# Side-chain swaps in a minibinder for acyl carrier protein

The target was an acyl carrier protein from Alphaproteobacteria.

Target sequence: MLGKISEIIVDVLDLDDLSPESITRETTADDVEGWDSLQHVRILTSIERSFGFRFASDEIAELRDVGELVDRVATKIA

Starting binder: SNLILPFFFKVQGPTEPLVRIELPMPPMSDAELDRFFDKAEVEHRRFVELVKRRLKDKIRNARTEADLDELRRDVAELGKEFKRRLQEIANQ

Modelled complex:
Amino acid sequence: MLGKISEIIVDVLDLDDLSPESITRETTADDVEGWDSLQHVRILTSIERSFGFRFASDEIAELRDVGELVDRVATKIA
Amino acid sequence: SNLILPFFFKVQGPTEPLVRIELPMPPMSDAELDRFFDKAEVEHRRFVELVKRRLKDKIRNARTEADLDELRRDVAELGKEFKRRLQEIANQ
């Protein structure tokens, strides 16, 4: 789960120096250059399309790190 | 479907968004949505810089919930033009 989500994050952010392996459950948006509010929504939209579900509007703002994101996706598709 | 842009600025420890911009979105293909985000990025950068420039001292000095409420109102006011421009892009 973490690996697939990390690949989506790296793909959306399109950063030359960022690899999926560098992303951990403790990684926050503040830790990653270019992960601003717009890119946050772009990442979540890509996840929705990849896994076939929709985030609720209040979920978008509550995700504090990649670990919470991974756990929320796992819950949505279980 | 609606696009929600939660707007975060680092203020003395808060983790909640200062403002949410809700944008009704027409149905879009993956390619259309990618084009929307590419164009929206320019407007988003302009908005971020405007907020930083106009509200620099308030952002730095905010300490109380009343300070944050004032910031939320100020950011929301500045965000009206940004929302309008995003809506134009979405309808192209």

All structures and binding effects described here were computed, and none was tested experimentally.

## Round 1: F7→N

Under F7→N, predicted binding to the target was worse. The binder's F7, in its first strand, had rested against target S37, whereas the variant could not be placed reliably on the target. A small polar amide may have been a poor substitute for the ring's broad surface. The starting design was retained.

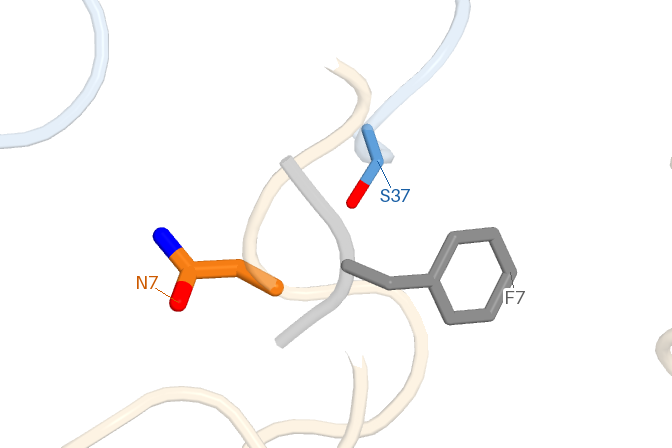
F7→N near target S37, with the old side chain gray, the new one orange and target residues blue. Throughout, dashed lines are the polar contacts of just the one model drawn; the text follows the consensus of the predictions, so the two can differ.

## Round 2: M28→Q

For predicted binding, M28→Q was inconsequential. Neither side chain at this binder loop position made a persistent target contact, which may explain the tolerance. Binder P6 and L33 lost touch with target A61 and T45, respectively, at no evident cost. The swap was not kept.

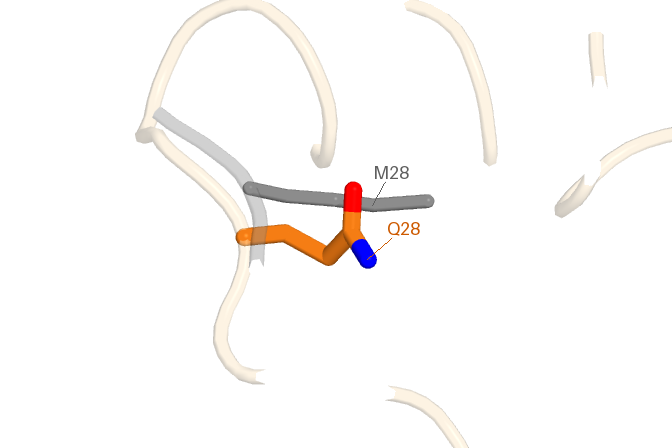
M28→Q, with the old binder laid onto the new pose and no target residue close enough to draw.

## Round 3: I4→L + A40→L

In comparison to the best design so far, the binder carrying I4→L + A40→L showed a loss of predicted affinity. Binder I4, in the first strand, had lain against target S57, and A40, in the first helix, against target L38. The variant had no dependable pose. Altered branching at position 4 or extra bulk at 40 could have spoiled the fit, and both swaps were dropped.

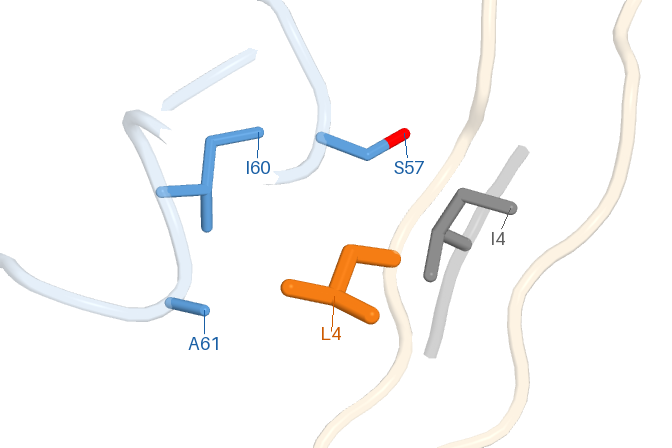
I4→L beside target S57, I60 and A61.

## Round 4: E16→V + E41→P

Modelled binding after E16→V + E41→P deteriorated sharply. Binder E16 lay in a loop without lasting target contact, while E41 met target L38 from the first helix. No trustworthy pose emerged, and the pair was discarded. Proline disrupts helical hydrogen bonding, making it the likelier cause, although it was not tested alone.

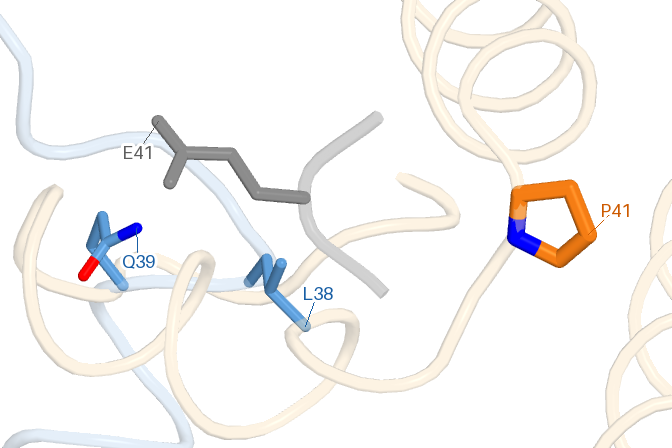
E41→P near target L38 and Q39, with the variant laid onto the earlier design's pose.

## Round 5: L5→F + L18→I

The L5→F + L18→I variant was predicted to bind more tightly than the best design so far. Like leucine, binder F5 touched target L38 and V41, and its larger ring may have covered this hydrophobic patch more fully. Position 18, in the second strand, made no consistent contact in either form. Binder P6 traded target A61 for H40, and binder H44 gained a hydrogen bond to the backbone of target L38. The swaps shared the credit and were carried forward together.

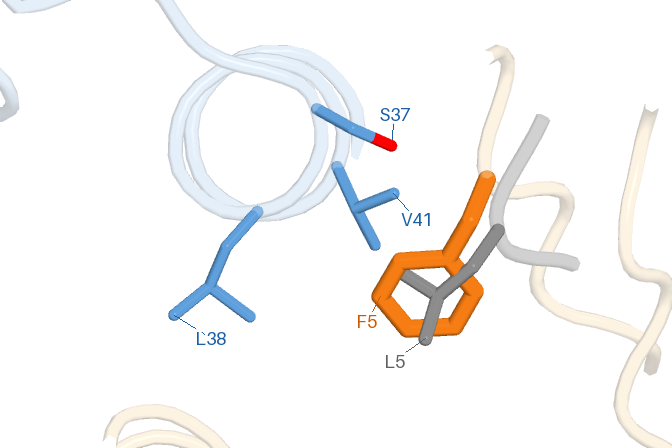
L5→F against target S37, L38 and V41.

## Round 6: A40→G

The expected effect of A40→G was weaker binding. Binder A40 had by now only grazed target L38, and glycine lost even that. Because glycine also favors helices less than alanine does, the cost may have been partly structural. Alanine stayed.

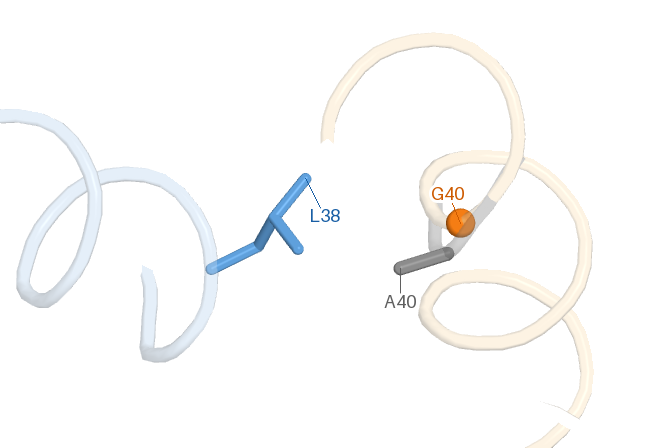
A40→G near target L38.

## Round 7: L33→F

Under L33→F, computed binding was worse. Leucine in the binder's first helix had sat against target T45, whereas phenylalanine only brushed T45 and target R49. The rigid ring apparently fitted this spot less well despite its greater size, and leucine was retained.

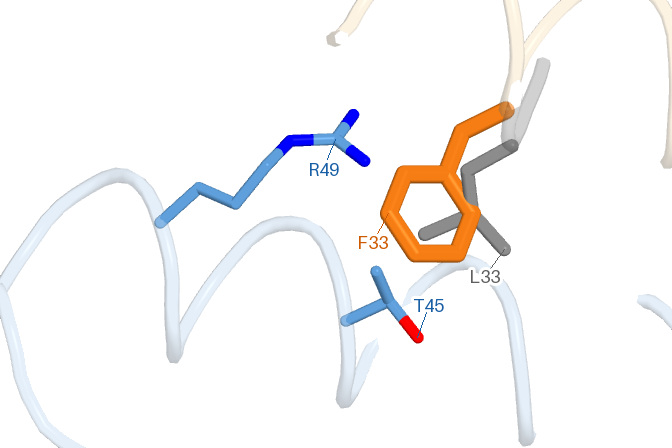
L33→F beside target T45 and R49.

## Round 8: F5→L + F7→D

For predicted binding, F5→L + F7→D was harmful. Binder L5 still reached target L38 and V41, but D7 scarcely met target S37. The hydrogen bond from binder H44 disappeared, as did the contact between binder L33 and target T45. Another polar replacement for F7 had thus fared poorly, though the smaller residue at position 5 could also have contributed. Neither was kept.

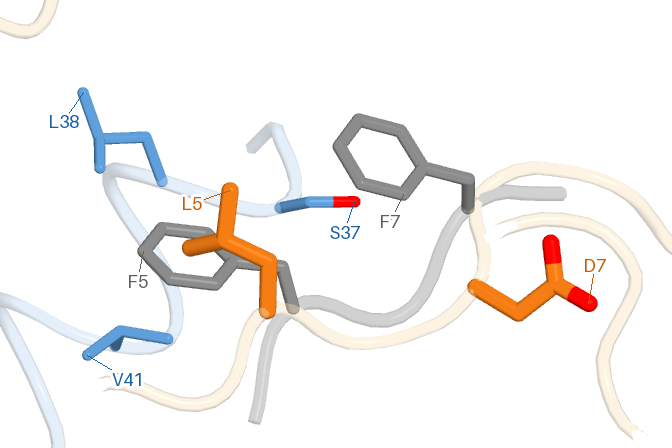
F5→L + F7→D near target S37, L38 and V41.

## Round 9: T15→D + D34→E

In comparison to the best design so far, the binder carrying T15→D + D34→E showed essentially no change in predicted affinity. Binder loop position 15 stayed clear of the target. In the first helix, D34 had formed a salt bridge with target R49, and the longer E34 paired with target R42 instead, plausibly an even exchange. The swaps were not adopted.

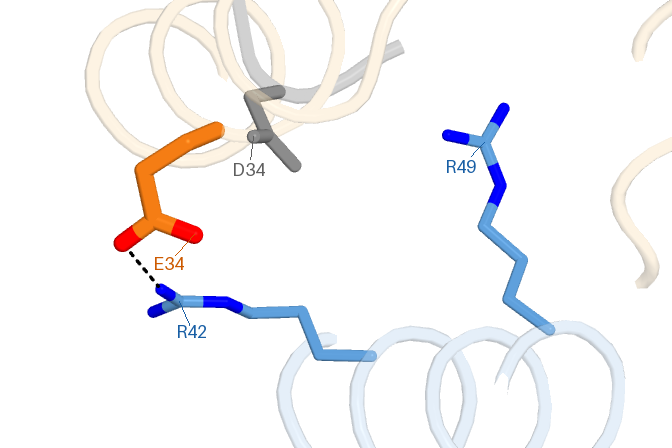
D34→E with target R42 and R49.

## Round 10: R20→I + D38→L

Modelled binding after R20→I + D38→L improved. In the binder's second strand, R20 had lain against target A61, while I20 only skimmed target S57 and A61. In the first helix, binder L38 gave up the salt bridge that aspartate had made with target R42.

These local losses did not explain the gain, but the first strand also changed partners. Binder S1 hydrogen-bonded to target R54, I4 reached target A56, and P6 met target I60 while releasing S37 and H40. Isoleucine suits strands and leucine suits helices, so either swap may have steadied the fold. Both were carried forward.

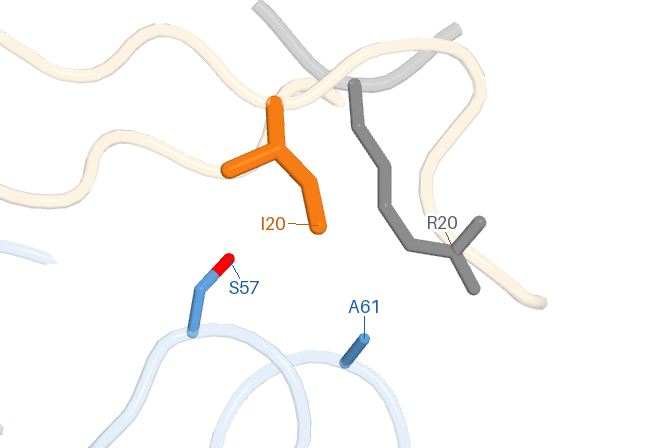
R20→I near target S57 and A61.

## Round 11: D74→G

Taken alone, D74→G was predicted to leave the binder holding the target far less tightly. This position in the binder's second helix had no regular target contact before or after. Nevertheless, the first strand's new contacts with target R54, A56 and I60 vanished, and binder P6 returned to target S37 and H40. Glycine may have loosened the helix and indirectly disturbed the binding face. Aspartate stayed.

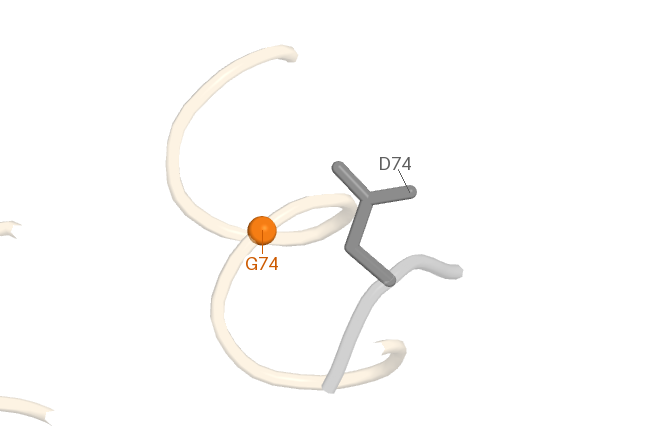
D74→G, with no target residue close enough to draw.

## Round 12: F5→L + P17→Y

The expected effect of F5→L + P17→Y was much weaker binding. Binder F5 had spanned target S37, L38 and V41, but leucine reached only V41. In the second strand, tyrosine lost the contact proline had made with target A61. Reduced cover of the hydrophobic patch was a plausible cause, though tyrosine's part could not be separated. Both swaps were dropped.

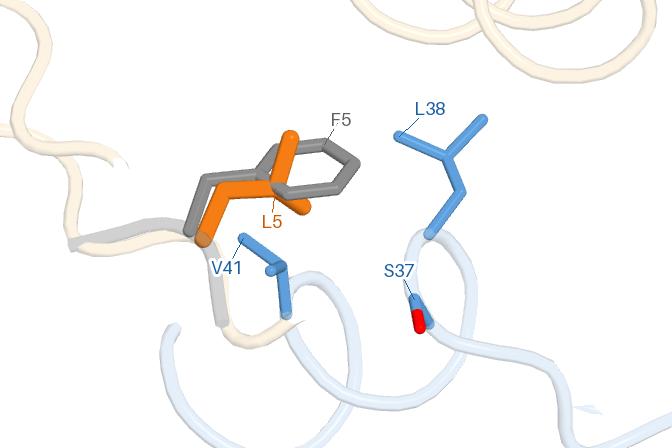
F5→L against target S37, L38 and V41.

## Round 13: P17→Q

Under P17→Q, predicted binding was better. Glutamine, like tyrosine, lost touch with target A61, suggesting that this contact was dispensable. Binder P6 regained its backbone hydrogen bond to target S37, and binder K10 formed a salt bridge with target D30, although binder E16 also approached that like charge. Removing proline may have relaxed the strand, but it was no general remedy, since the tyrosine variant had also lacked proline and made the K10 bridge. Q17 was carried forward.

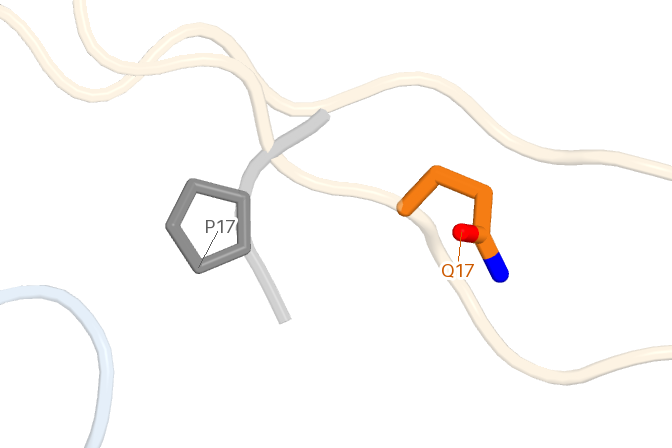
P17→Q, with the old binder laid onto the new pose and no target residue close enough to draw.

## Round 14: F7→V + F37→I

For predicted binding, F7→V + F37→I was very harmful. Binder F7 had by then only a glancing contact with target S37, whereas F37, in the first helix, lay across target L38, V41 and R42. The variant found no reliable pose and was discarded. The wider reach of F37 made its loss the stronger suspect, without clearing the other swap.

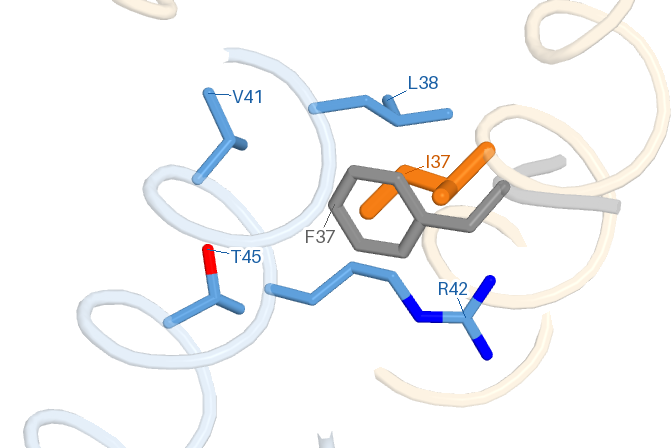
F37→I near target L38, V41, R42 and T45.

## Round 15: F37→T

In comparison to the best design so far, the binder carrying F37→T showed a large loss of predicted affinity. Threonine still touched target L38 and R42 but no longer reached V41. This single swap isolated position 37, where a short polar side chain probably left hydrophobic surface uncovered. Phenylalanine stayed.

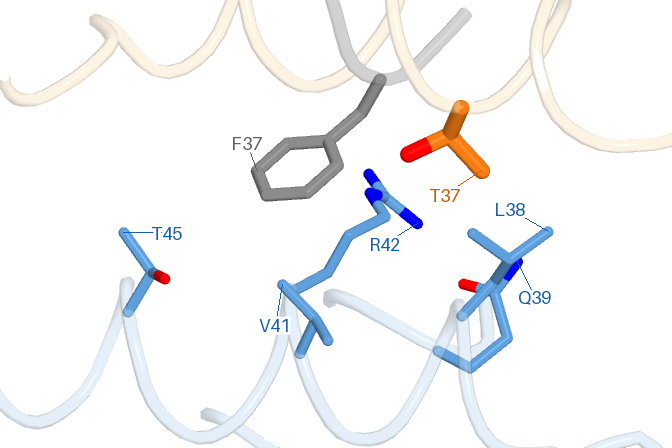
F37→T near target L38, V41 and R42.

## Round 16: F37→L

Modelled binding after F37→L deteriorated, though less than with threonine. Binder L37 kept only target R42, losing L38 and V41. The contacts alone did not explain the milder penalty, which may have reflected leucine's greater hydrophobicity and preference for helices. Neither replacement matched the ring, and F37 was retained.

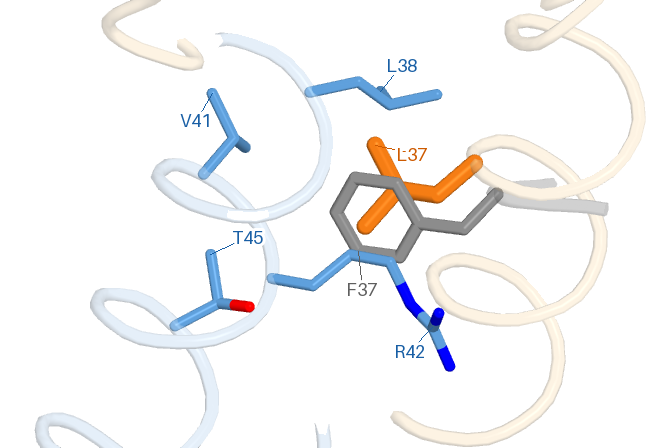
F37→L near target L38, V41 and R42.

## Round 17: I20→E + E81→D

The I20→E + E81→D variant was predicted to bind far less tightly than the best design so far. Binder E20 skimmed target S57 and A61 much as isoleucine had, and position 81 in the second helix remained out of contact. Elsewhere, binder I4 lost target A56, I18 lost target A61, and M28 lost its backbone hydrogen bond to target R49. A charge in the strand or a poorer helix former at 81 could have unsettled the fold. Neither swap was kept.

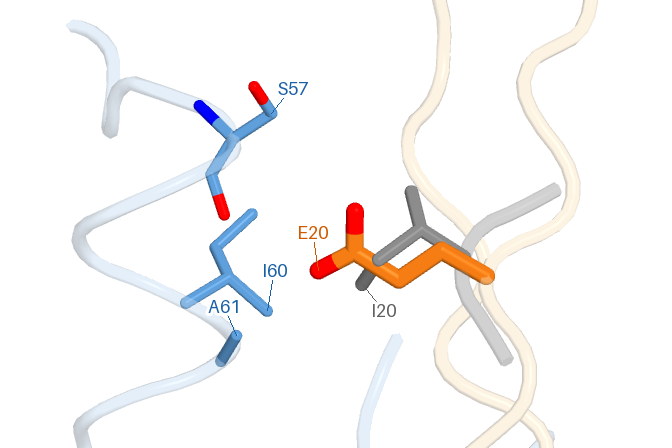
I20→E near target S57, I60 and A61.

## Round 18: I4→R

The expected effect of I4→R was much weaker binding. Binder I4 had nestled against target A56, S57 and I60. Arginine kept S57 and I60 and added a hydrogen bond to the backbone of target F55, but lost A56. That bond apparently could not offset placing a long, charged side chain on a largely nonpolar site. Isoleucine stayed.

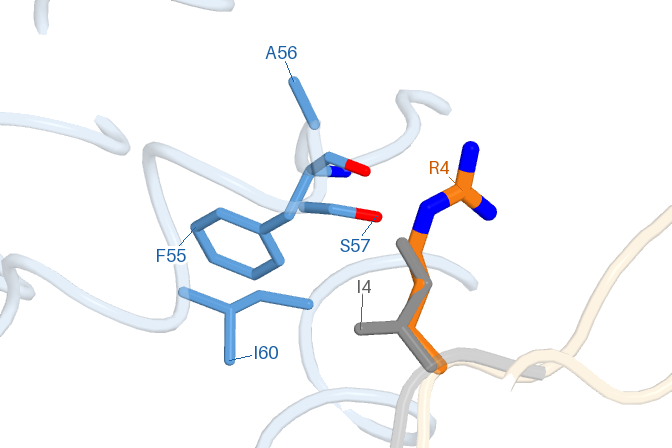
I4→R beside target F55, A56, S57 and I60.

## The final design and what the target favored

The best design overall came from round 13 and carried L5→F + P17→Q + L18→I + R20→I + D38→L. Its interface was modelled with confidence, and its predicted binding was far better than that of the starting design.

Final binder: SNLIFPFFFKVQGPTEQIVIIELPMPPMSDAELDRFFLKAEVEHRRFVELVKRRLKDKIRNARTEADLDELRRDVAELGKEFKRRLQEIANQ

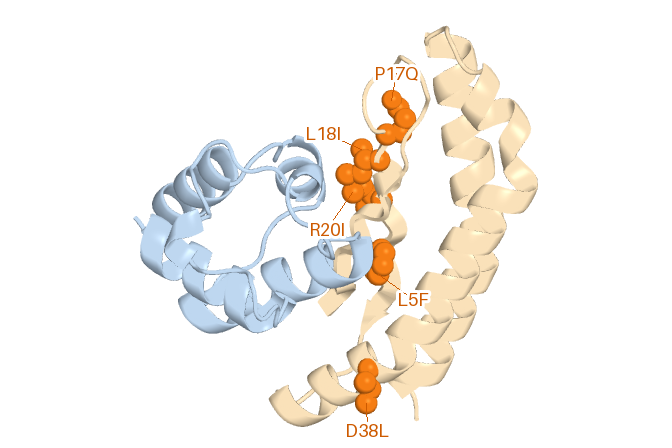
The final complex, with the target pale blue, the binder pale orange and side chains that differ from the start as orange spheres.

The predictions favored hydrophobic cover of target L38 and V41 by aromatic rings at binder positions 37 and 5, with direct evidence for F37 and support only from paired swaps for F5. They favored isoleucine at binder position 4 against target A56, S57 and I60, leucine at 33 against target T45 and R49, and alanine at 40. Every variant lacking binder F7 fared worse. Polar contacts bordered this core: binder P6 and F8 made backbone hydrogen bonds to target S37, S1 and N2 bonded to target R54, binder K10 paired with target D30, and binder D30 with target R49. None of these was tested by swapping the binder residue involved.

Away from the core, the predictions favored binder Q17 and the combination of I20 with L38, even at the cost of a salt bridge. They argued against a smaller side chain at binder position 37, arginine at 4, phenylalanine at 33, and glycine or probably proline within the helices, even at positions that did not touch the target.